# A helical minibinder against a staphylococcal DUF4888 protein

The surface our binder covers runs from a helical stretch near the target's N-terminus, across several strands bearing both charged and nonpolar side chains, to the neighbouring loops. The target is a DUF4888 domain-containing protein from Staphylococcus, possibly just one domain of it, and the binder has 64 residues and two helices.

Here is the target: MNKKMLSKVLVASALVLTTLGSGVHSSYLGLDTHKVVKTAKAEENLSKNDVWKGIRSSLTLSNIINGNGYENIKVSYLDKKGQLIQFASTANHDTFPDESKNYSKLTQIEIEKTNIPSEDFNTRLNANKTWNTFTQKLKDAGLLKNGQKVTIQATNTTTSTTNSITGRVGETLNDKNADPLVKRFINKITIE

And here is the starting binder: NDDLSESEERLIDRILRRLKREFRRRLRAAGQAPDSDEAQQRLNILMFEVRKRLREYLRRRRQQ

Modelled complex:
């Protein structure tokens, strides 16, 4: 192990801890009124657990992930006060404890994969089909609204080249020139 | 080939385990609950970002 690299990681971790430590502030406590309202999922106030389940299901059904413990996922969304909420887990994680039902807008999903199965290593996904399936499933879960722009990005980490596909929710994407998405390189999904 | 080796992945896992221990130690020193859901959520984000940076570093190192 390179001692200099380990030292840099510890310093960077300390800086992140300091920043995240200040984030232990009252945003959770200021929203800690669990207003449990029995509503339909498509039009309900959604919790972090609802966001996670919708994302994991949508990623799995579109074949972007397999749902295993080697798929690391970070989710970013805005609450109803416009505050950024972030959480991270492996794709085999089932539930998060319920927090306030404060979901407003999904903004980003990041994916880091290890131990790629041999059958997936060279898998190419049809970009239009993947985009249409993924966004339809997310919309069904109440996480997207018509008119939002969604970009699915695949980044080849060896060449630093990026391939992406962008569409507008509510419109079937049929870009005849779309290159396939390499499954193992899909690393970022952005909602605008 | 952009895959990390098995030994590189084990190195990352060791670093992340040390990071988890240090994070929990610092929370206890600050009088905070290291096993709370909030602490676990913060730790998961930290581990994600550190894993990402370590993988980027090791891949770049292999290309040089």
């Amino acid at each position: 192990m390179n001692k200099k690299m380990l030292s840099k990681v510890l310093v960077a971790s300390a800086l992140v801890l300091t920043t995240l430590g200040s984030g232990v502030h009252s945003s959770y406590l200021g929203l800690d009124t669990h207003k449990v309202v029995k509503t339909a999922k498509a039009e309900e106030n959604l919790s972090k657990n609802d966001v996670w389940k919708g994302i994991r299901s949508s990623l799995t059904l579109s074949n972007i992930i397999n749902g295993n413990g080697y798929e690391n996922i970070k989710v970013s969304y805005l609450d109803k006060k416009g505050q950024l909420i972030q959480f991270a887990s492996t794709a085999n994680h089932d539930t998060f404890p319920d927090e306030s039902k404060n979901y407003s807008k999904l903004t980003q999903i990041e994916i880091e994969k290890t131990n790629i199965p041999s059958e997936d290593f060279n898998t190419r996904l049809n970009a239009n089909k993947t985009w249409n399936t993924f966004t339809q499933k997310l919309k069904d879960a109440g996480l997207l609204k018509n008119g939002q722009k969604v970009t699915i990005q695949a980044t080849n980490t060896t060449t630093s080249t990026t391939n992406s596909i962008t569409g507008r929710v509510g419109e079937t994407l049929n870009d005849k020139n779309a290159d396939p998405l390499v499954k193992r390189f899909i690393n970022k999904i952005t909602i605008e | 080939n952009d895959d990390l080796s098995e030994s590189e992945e084990r190195l990352i896992d060791r670093i992340l385990r040390r990071l988890k221990r240090e994070f929990r130690r610092r929370l206890r020193a600050a009088g905070q609950a290291p096993d709370s859901d909030e602490a676990q959520q913060r730790l998961n984000i930290l581990m994600f970002e550190v894993r990402k940076r370590l993988r980027e570093y090791l891949r770049r190192r292999r290309q040089q």

Every structure and every change in binding we discuss comes from computation, not from experiment. Each variant is compared with the template, the best design up to that point, and mutations always refer to the binder.

## D2E, R18K and F48L

With D2E, R18K and F48L together, predicted binding is sharply reduced. In the template, the binder's Asp2 forms a salt bridge with the target's Arg184, its Arg18 has no stable partner, and its Phe48 lies against the target's strands around Ile73. The variant cannot be placed reliably. Leucine may cover that patch less well, but we cannot separate the three mutations.

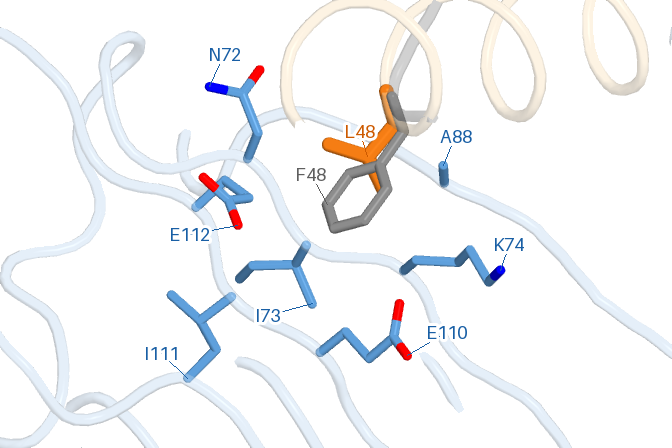
F48L overlaid on the template's pose, with the old side chain gray, the new one orange and target residues, including Asn72, Ile73 and Glu112, blue. Only one of the repeated predictions is pictured each time, with dashes for its possible hydrogen bonds; the text follows the consensus of the predictions, so the two can differ.

## D2E, K52E and L54F

Combining D2E, K52E and L54F reduces predicted binding, again leaving the pose uncertain. The binder's Lys52 sits against the target's Glu112, so a glutamate there might be repelled. Phenylalanine also adds bulk where Leu54 meets the target's Val9. Either could matter, as could the longer acid at position 2.

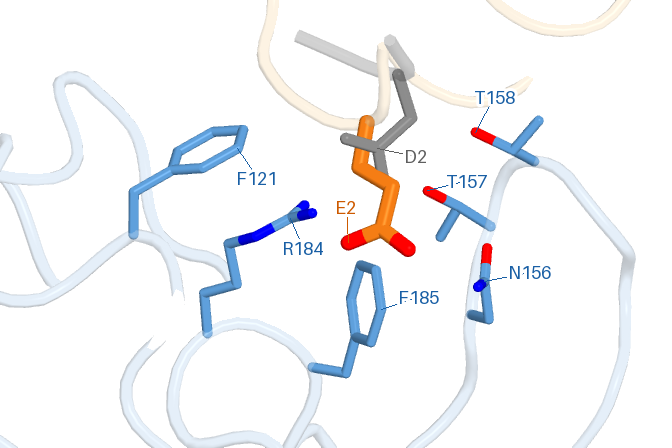
D2E overlaid on the template's pose, near the target's Thr157, Arg184 and Phe185.

## I15M

I15M leaves predicted binding essentially unchanged. In the binder's first helix, isoleucine only grazes the target's Val9, and methionine, in a shifted pose, only grazes Leu6. We seem to have traded one marginal contact for another.

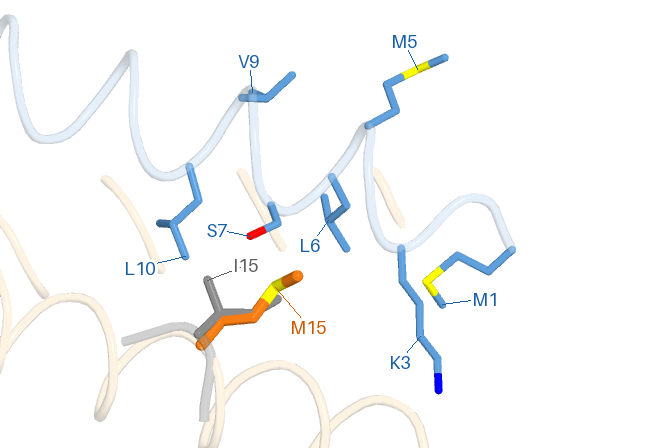
I15M beside the target's Leu6 and Val9.

## R59I

Predicted binding is improved by R59I. Near the end of the second helix, arginine rests against the target's Thr157, while isoleucine reaches Thr158 as well. A branched hydrocarbon plausibly suits those threonine methyl groups. As the pose moves, the binder's Ile15 settles against the target's Val9, although Asp2 leaves the target's Thr158 and Arg55 loses its salt bridge to the target's Glu112. This variant becomes the template.

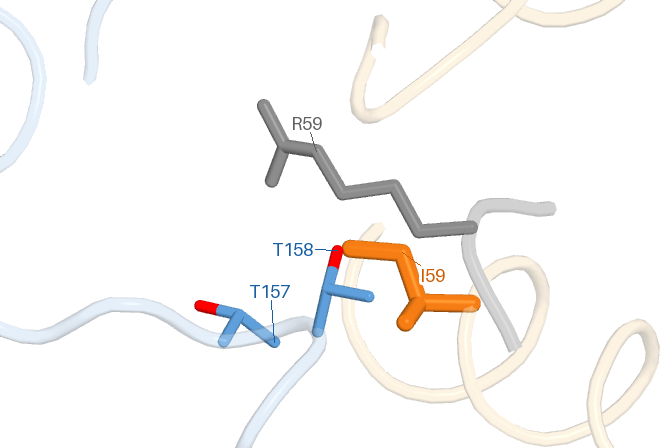
R59I with the target's Thr157 and Thr158.

## N1Q, R53H and R55L

For N1Q, R53H and R55L, predicted binding is reduced. The binder's first residue loosens its hold on the target's Phe121, position 53 leaves the target's Val16, and position 55 loses its faint contact with Glu112 and Lys113. Perhaps the shorter replacements lack arginine's reach. The pose shifts and new contacts appear elsewhere, apparently without compensating.

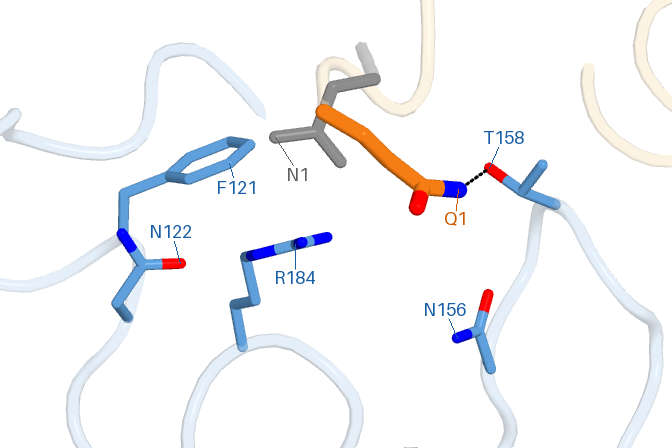
N1Q near the target's Phe121.

## F48Y

F48Y alone greatly reduces predicted binding, and no dependable pose remains. The binder's phenylalanine fits among the target's Asn72, Ile73, Lys74, Glu110 and Glu112. Despite those polar neighbours, the ring probably lies on their hydrocarbon portions, where an added hydroxyl may find neither room nor a partner.

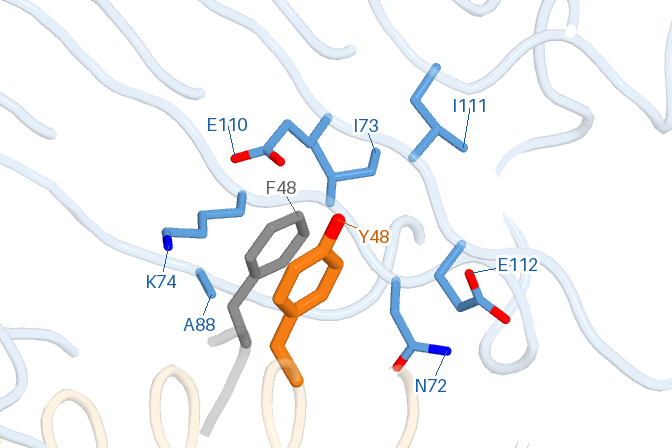
F48Y overlaid on the template's pose, among the target's Asn72, Ile73, Lys74, Glu110 and Glu112.

## E38G

E38G improves predicted binding and gives us a new template. Neither glutamate nor glycine at this position in the second helix makes a lasting contact with the target, so the contacts do not explain the gain.

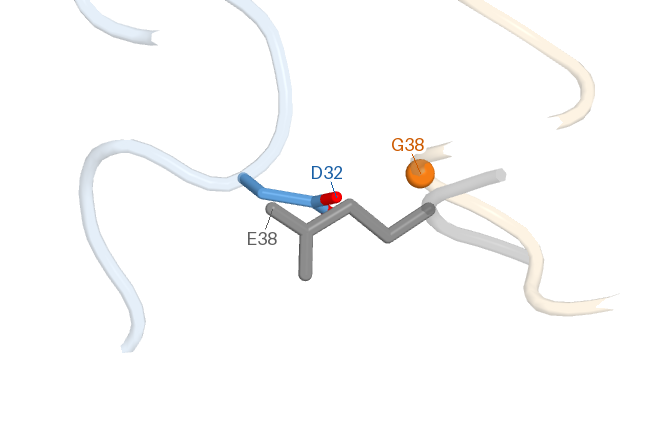
E38G shown with the target's Asp32.

## L19M, F48W and Y57I

Predicted binding is strongly reduced with L19M, F48W and Y57I, and the binder has no trustworthy placement. In the template, Leu19 brushes the target's Ser13 and Tyr57 leans on the target's Met5. Tryptophan may be too large for the site Phe48 occupies, though the other mutations could contribute.

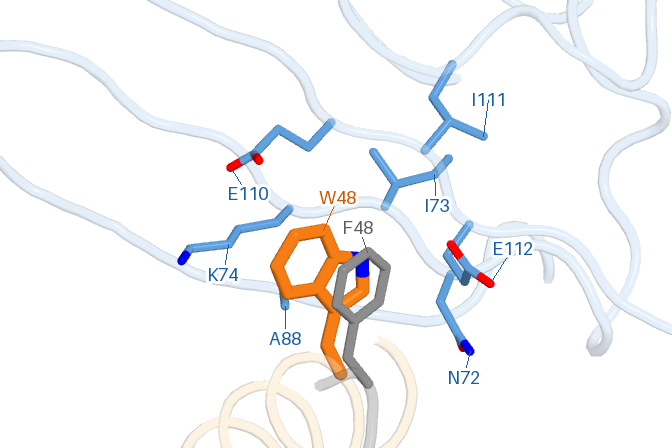
F48W overlaid on the template's pose, by the target's Ile73, Lys74 and Glu112.

## R18Q, Q41E and K52Q

R18Q, Q41E and K52Q also bring a large reduction in predicted binding. In the template, the binder's Arg18 touches the target's Leu10, Gln41 touches Phe96, and Lys52 pairs with Glu110. The variant's pose is unresolved. Removing that salt bridge or putting a charge beside an aromatic ring could be costly, but neither is tested alone.

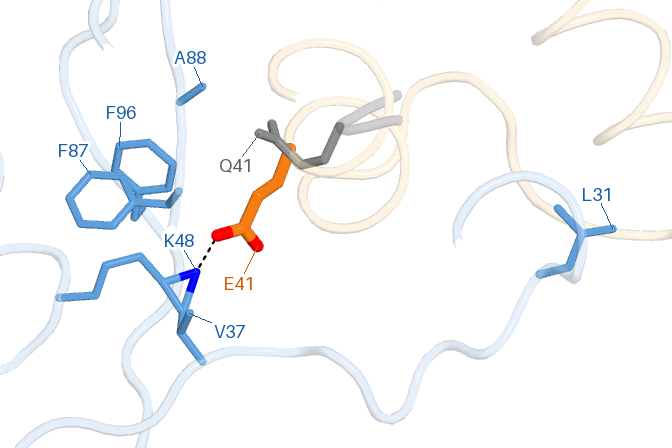
Q41E near the target's Lys48, Phe87 and Phe96.

## I45V

With I45V, predicted binding is improved. Both side chains lie against the target's Gln86 and Phe87, but the pose shifts. Valine is one carbon smaller and may let the helix sit more comfortably on this strand, although the contacts alone do not show why. We carry it forward.

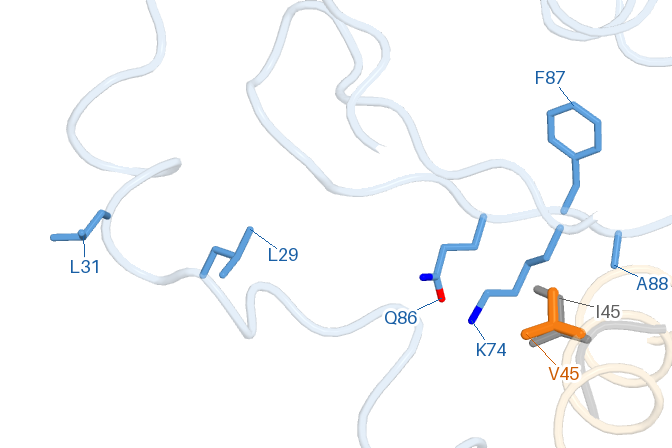
I45V against the target's Gln86 and Phe87.

## I15T

Predicted binding is about unchanged by I15T. Isoleucine here just skims the target's Leu10, whereas threonine hydrogen-bonds to Ser7, and the binder gains contacts with the target's Leu6 and Lys8. An extra hydrogen bond need not pay, perhaps because it replaces bonds to water. The template stays.

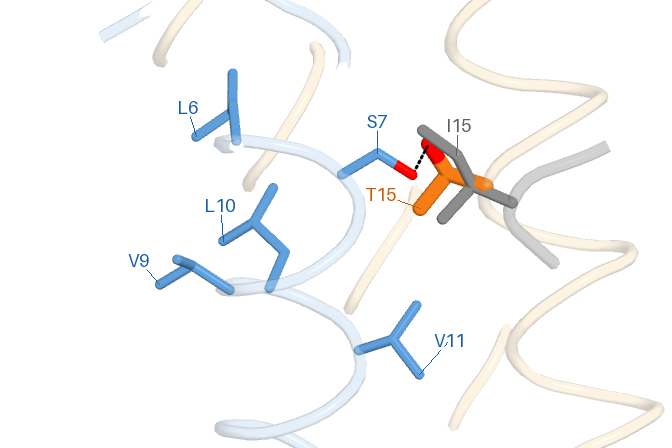
I15T near the target's Ser7 and Leu10.

## I59R

I59R, which restores the original arginine, reduces predicted binding. The side chain keeps the target's Thr157 but gives up Thr158. Elsewhere, the binder's Asp2 loses the target's Phe185, and Phe48 loses Ile111. The swap has now gone in both directions, and both favor isoleucine, which we keep.

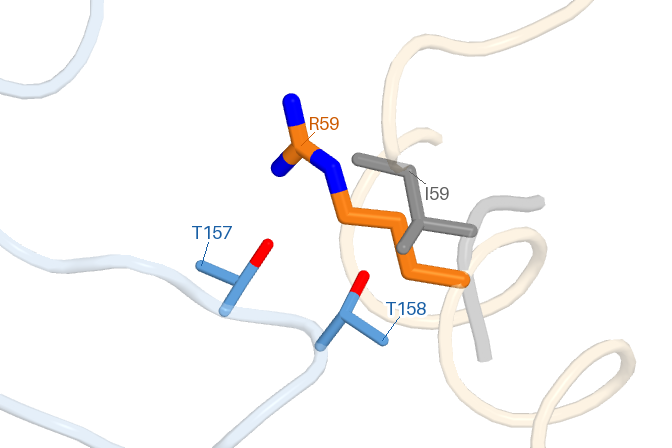
I59R with the target's Thr157 and Thr158.

## Q32Y, D37E and E49D

Together, Q32Y, D37E and E49D improve predicted binding. In the loop between the binder's helices, Gln32 has no regular partner, while tyrosine lies on the target's Ser26 and Leu31 and hydrogen-bonds to the Ser26 backbone. The longer Glu37 makes firmer contact with the target's Pro97. Asp49 keeps the salt bridge to the target's Lys74 and remains close to the like charge of Glu110.

The pose shifts too, bringing the first helix onto the target's Met1, Leu17 and Leu29. Broader coverage is a reasonable explanation, but the credit belongs to the set, and all three enter the template.

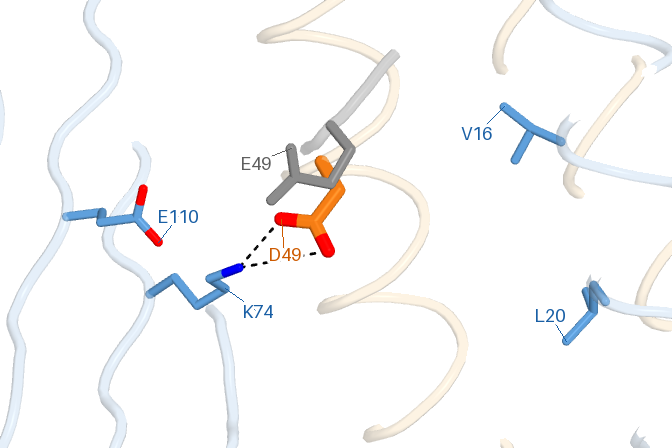
E49D near the target's Lys74 and Glu110.

## E8D, E9M and I15T

Predicted binding improves again with E8D, E9M and I15T. Position 8 stays clear of the target, position 9 trades a light touch on Thr114 for one on Asn115, and threonine at 15 holds Val9 more loosely than isoleucine does.

The gain may arise elsewhere: the binder's Asn1 forms a backbone hydrogen bond with the target's Ile116, Gln41 meets Phe87, and Arg55 meets Glu112. I15T alone made no clear difference on an earlier template, and we cannot assign its share here. All three are kept.

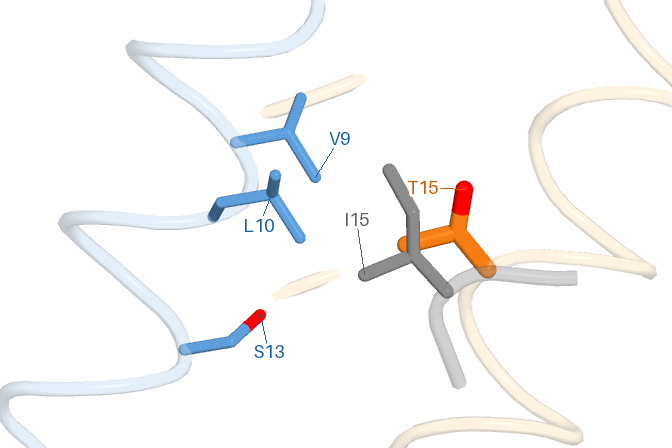
I15T beside the target's Val9, Leu10 and Ser13.

## F48H

Under F48H, predicted binding is severely reduced, with no credible pose. Histidine is smaller and more polar than phenylalanine and probably cannot reproduce its fit against the target's Ile73, Ile111 and their neighbours. Together with the tyrosine result, this suggests that being aromatic is not enough.

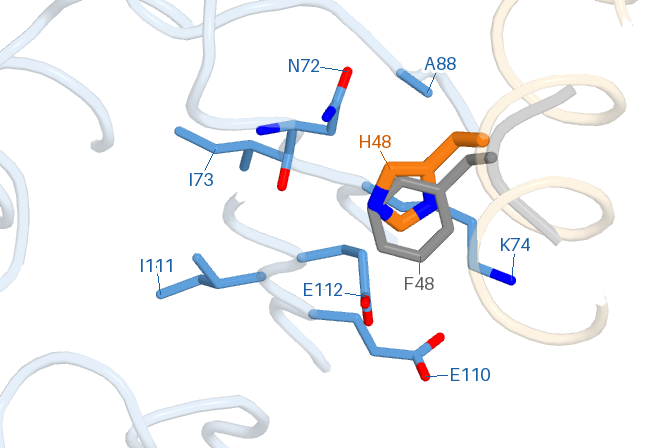
F48H overlaid on the template's pose, by the target's Ile73, Ile111 and Glu112.

## R42Q

R42Q leaves predicted binding much the same. Like arginine, glutamine hydrogen-bonds to the backbone of the target's Tyr28 and rests against Tyr28 and Leu29, so the charge appears dispensable. The binder's Tyr32 loses its hydrogen bond, and Tyr57 its contact with the target's Lys8. The template retains arginine.

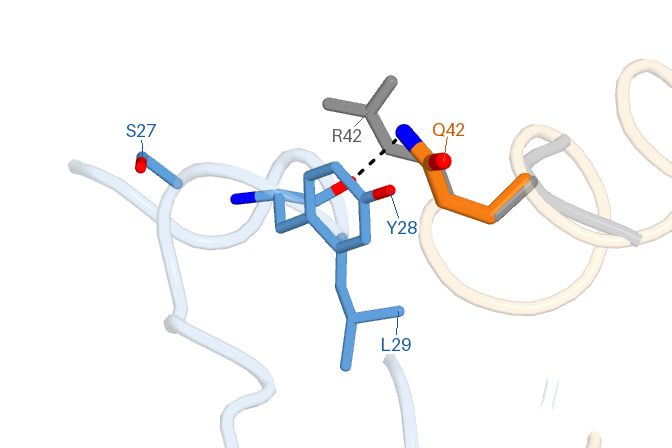
R42Q alongside the target's Tyr28 and Leu29.

## What this target wants from a binder

The best design carries E8D, E9M, I15T, Q32Y, D37E, E38G, I45V, E49D and R59I. Its predicted binding is greatly improved over the start, and its interface is modelled with confidence.

Its sequence is: NDDLSESDMRLIDRTLRRLKREFRRRLRAAGYAPDSEGAQQRLNVLMFDVRKRLREYLIRRRQQ

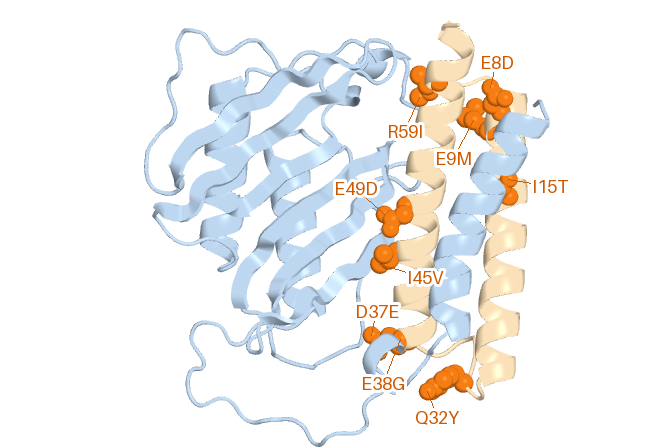
The final complex, with the target pale blue, the binder pale orange and the side chains that differ from the start as orange spheres.

Above all, the predictions favor phenylalanine at binder position 48, against the target's strands. Every variant replacing it fares far worse, including those with tyrosine or histidine as the only change. They also favor compact, branched, nonpolar side chains at 45 and 59: valine on the target's Gln86 and Phe87, and isoleucine on Thr157 and Thr158. Glycine is preferred to glutamate at 38, for reasons we cannot see.

Around these positions, the modelled interface pairs the binder's Asp49 with the target's Lys74, and its Lys52 and Arg55 with the target's Glu110 and Glu112. Tyr32 covers the target around Ser26, while Leu46, Leu54 and Tyr57 meet its N-terminal helical stretch. Support for these choices comes only from contacts or combined mutations. Position 15 tolerates isoleucine, methionine or threonine, and position 42 accepts either of the hydrogen-bond donors arginine and glutamine.

The predictions argue against replacing Phe48, against arginine at 59 and, more tentatively, against removing the positive charges that face the target's glutamates.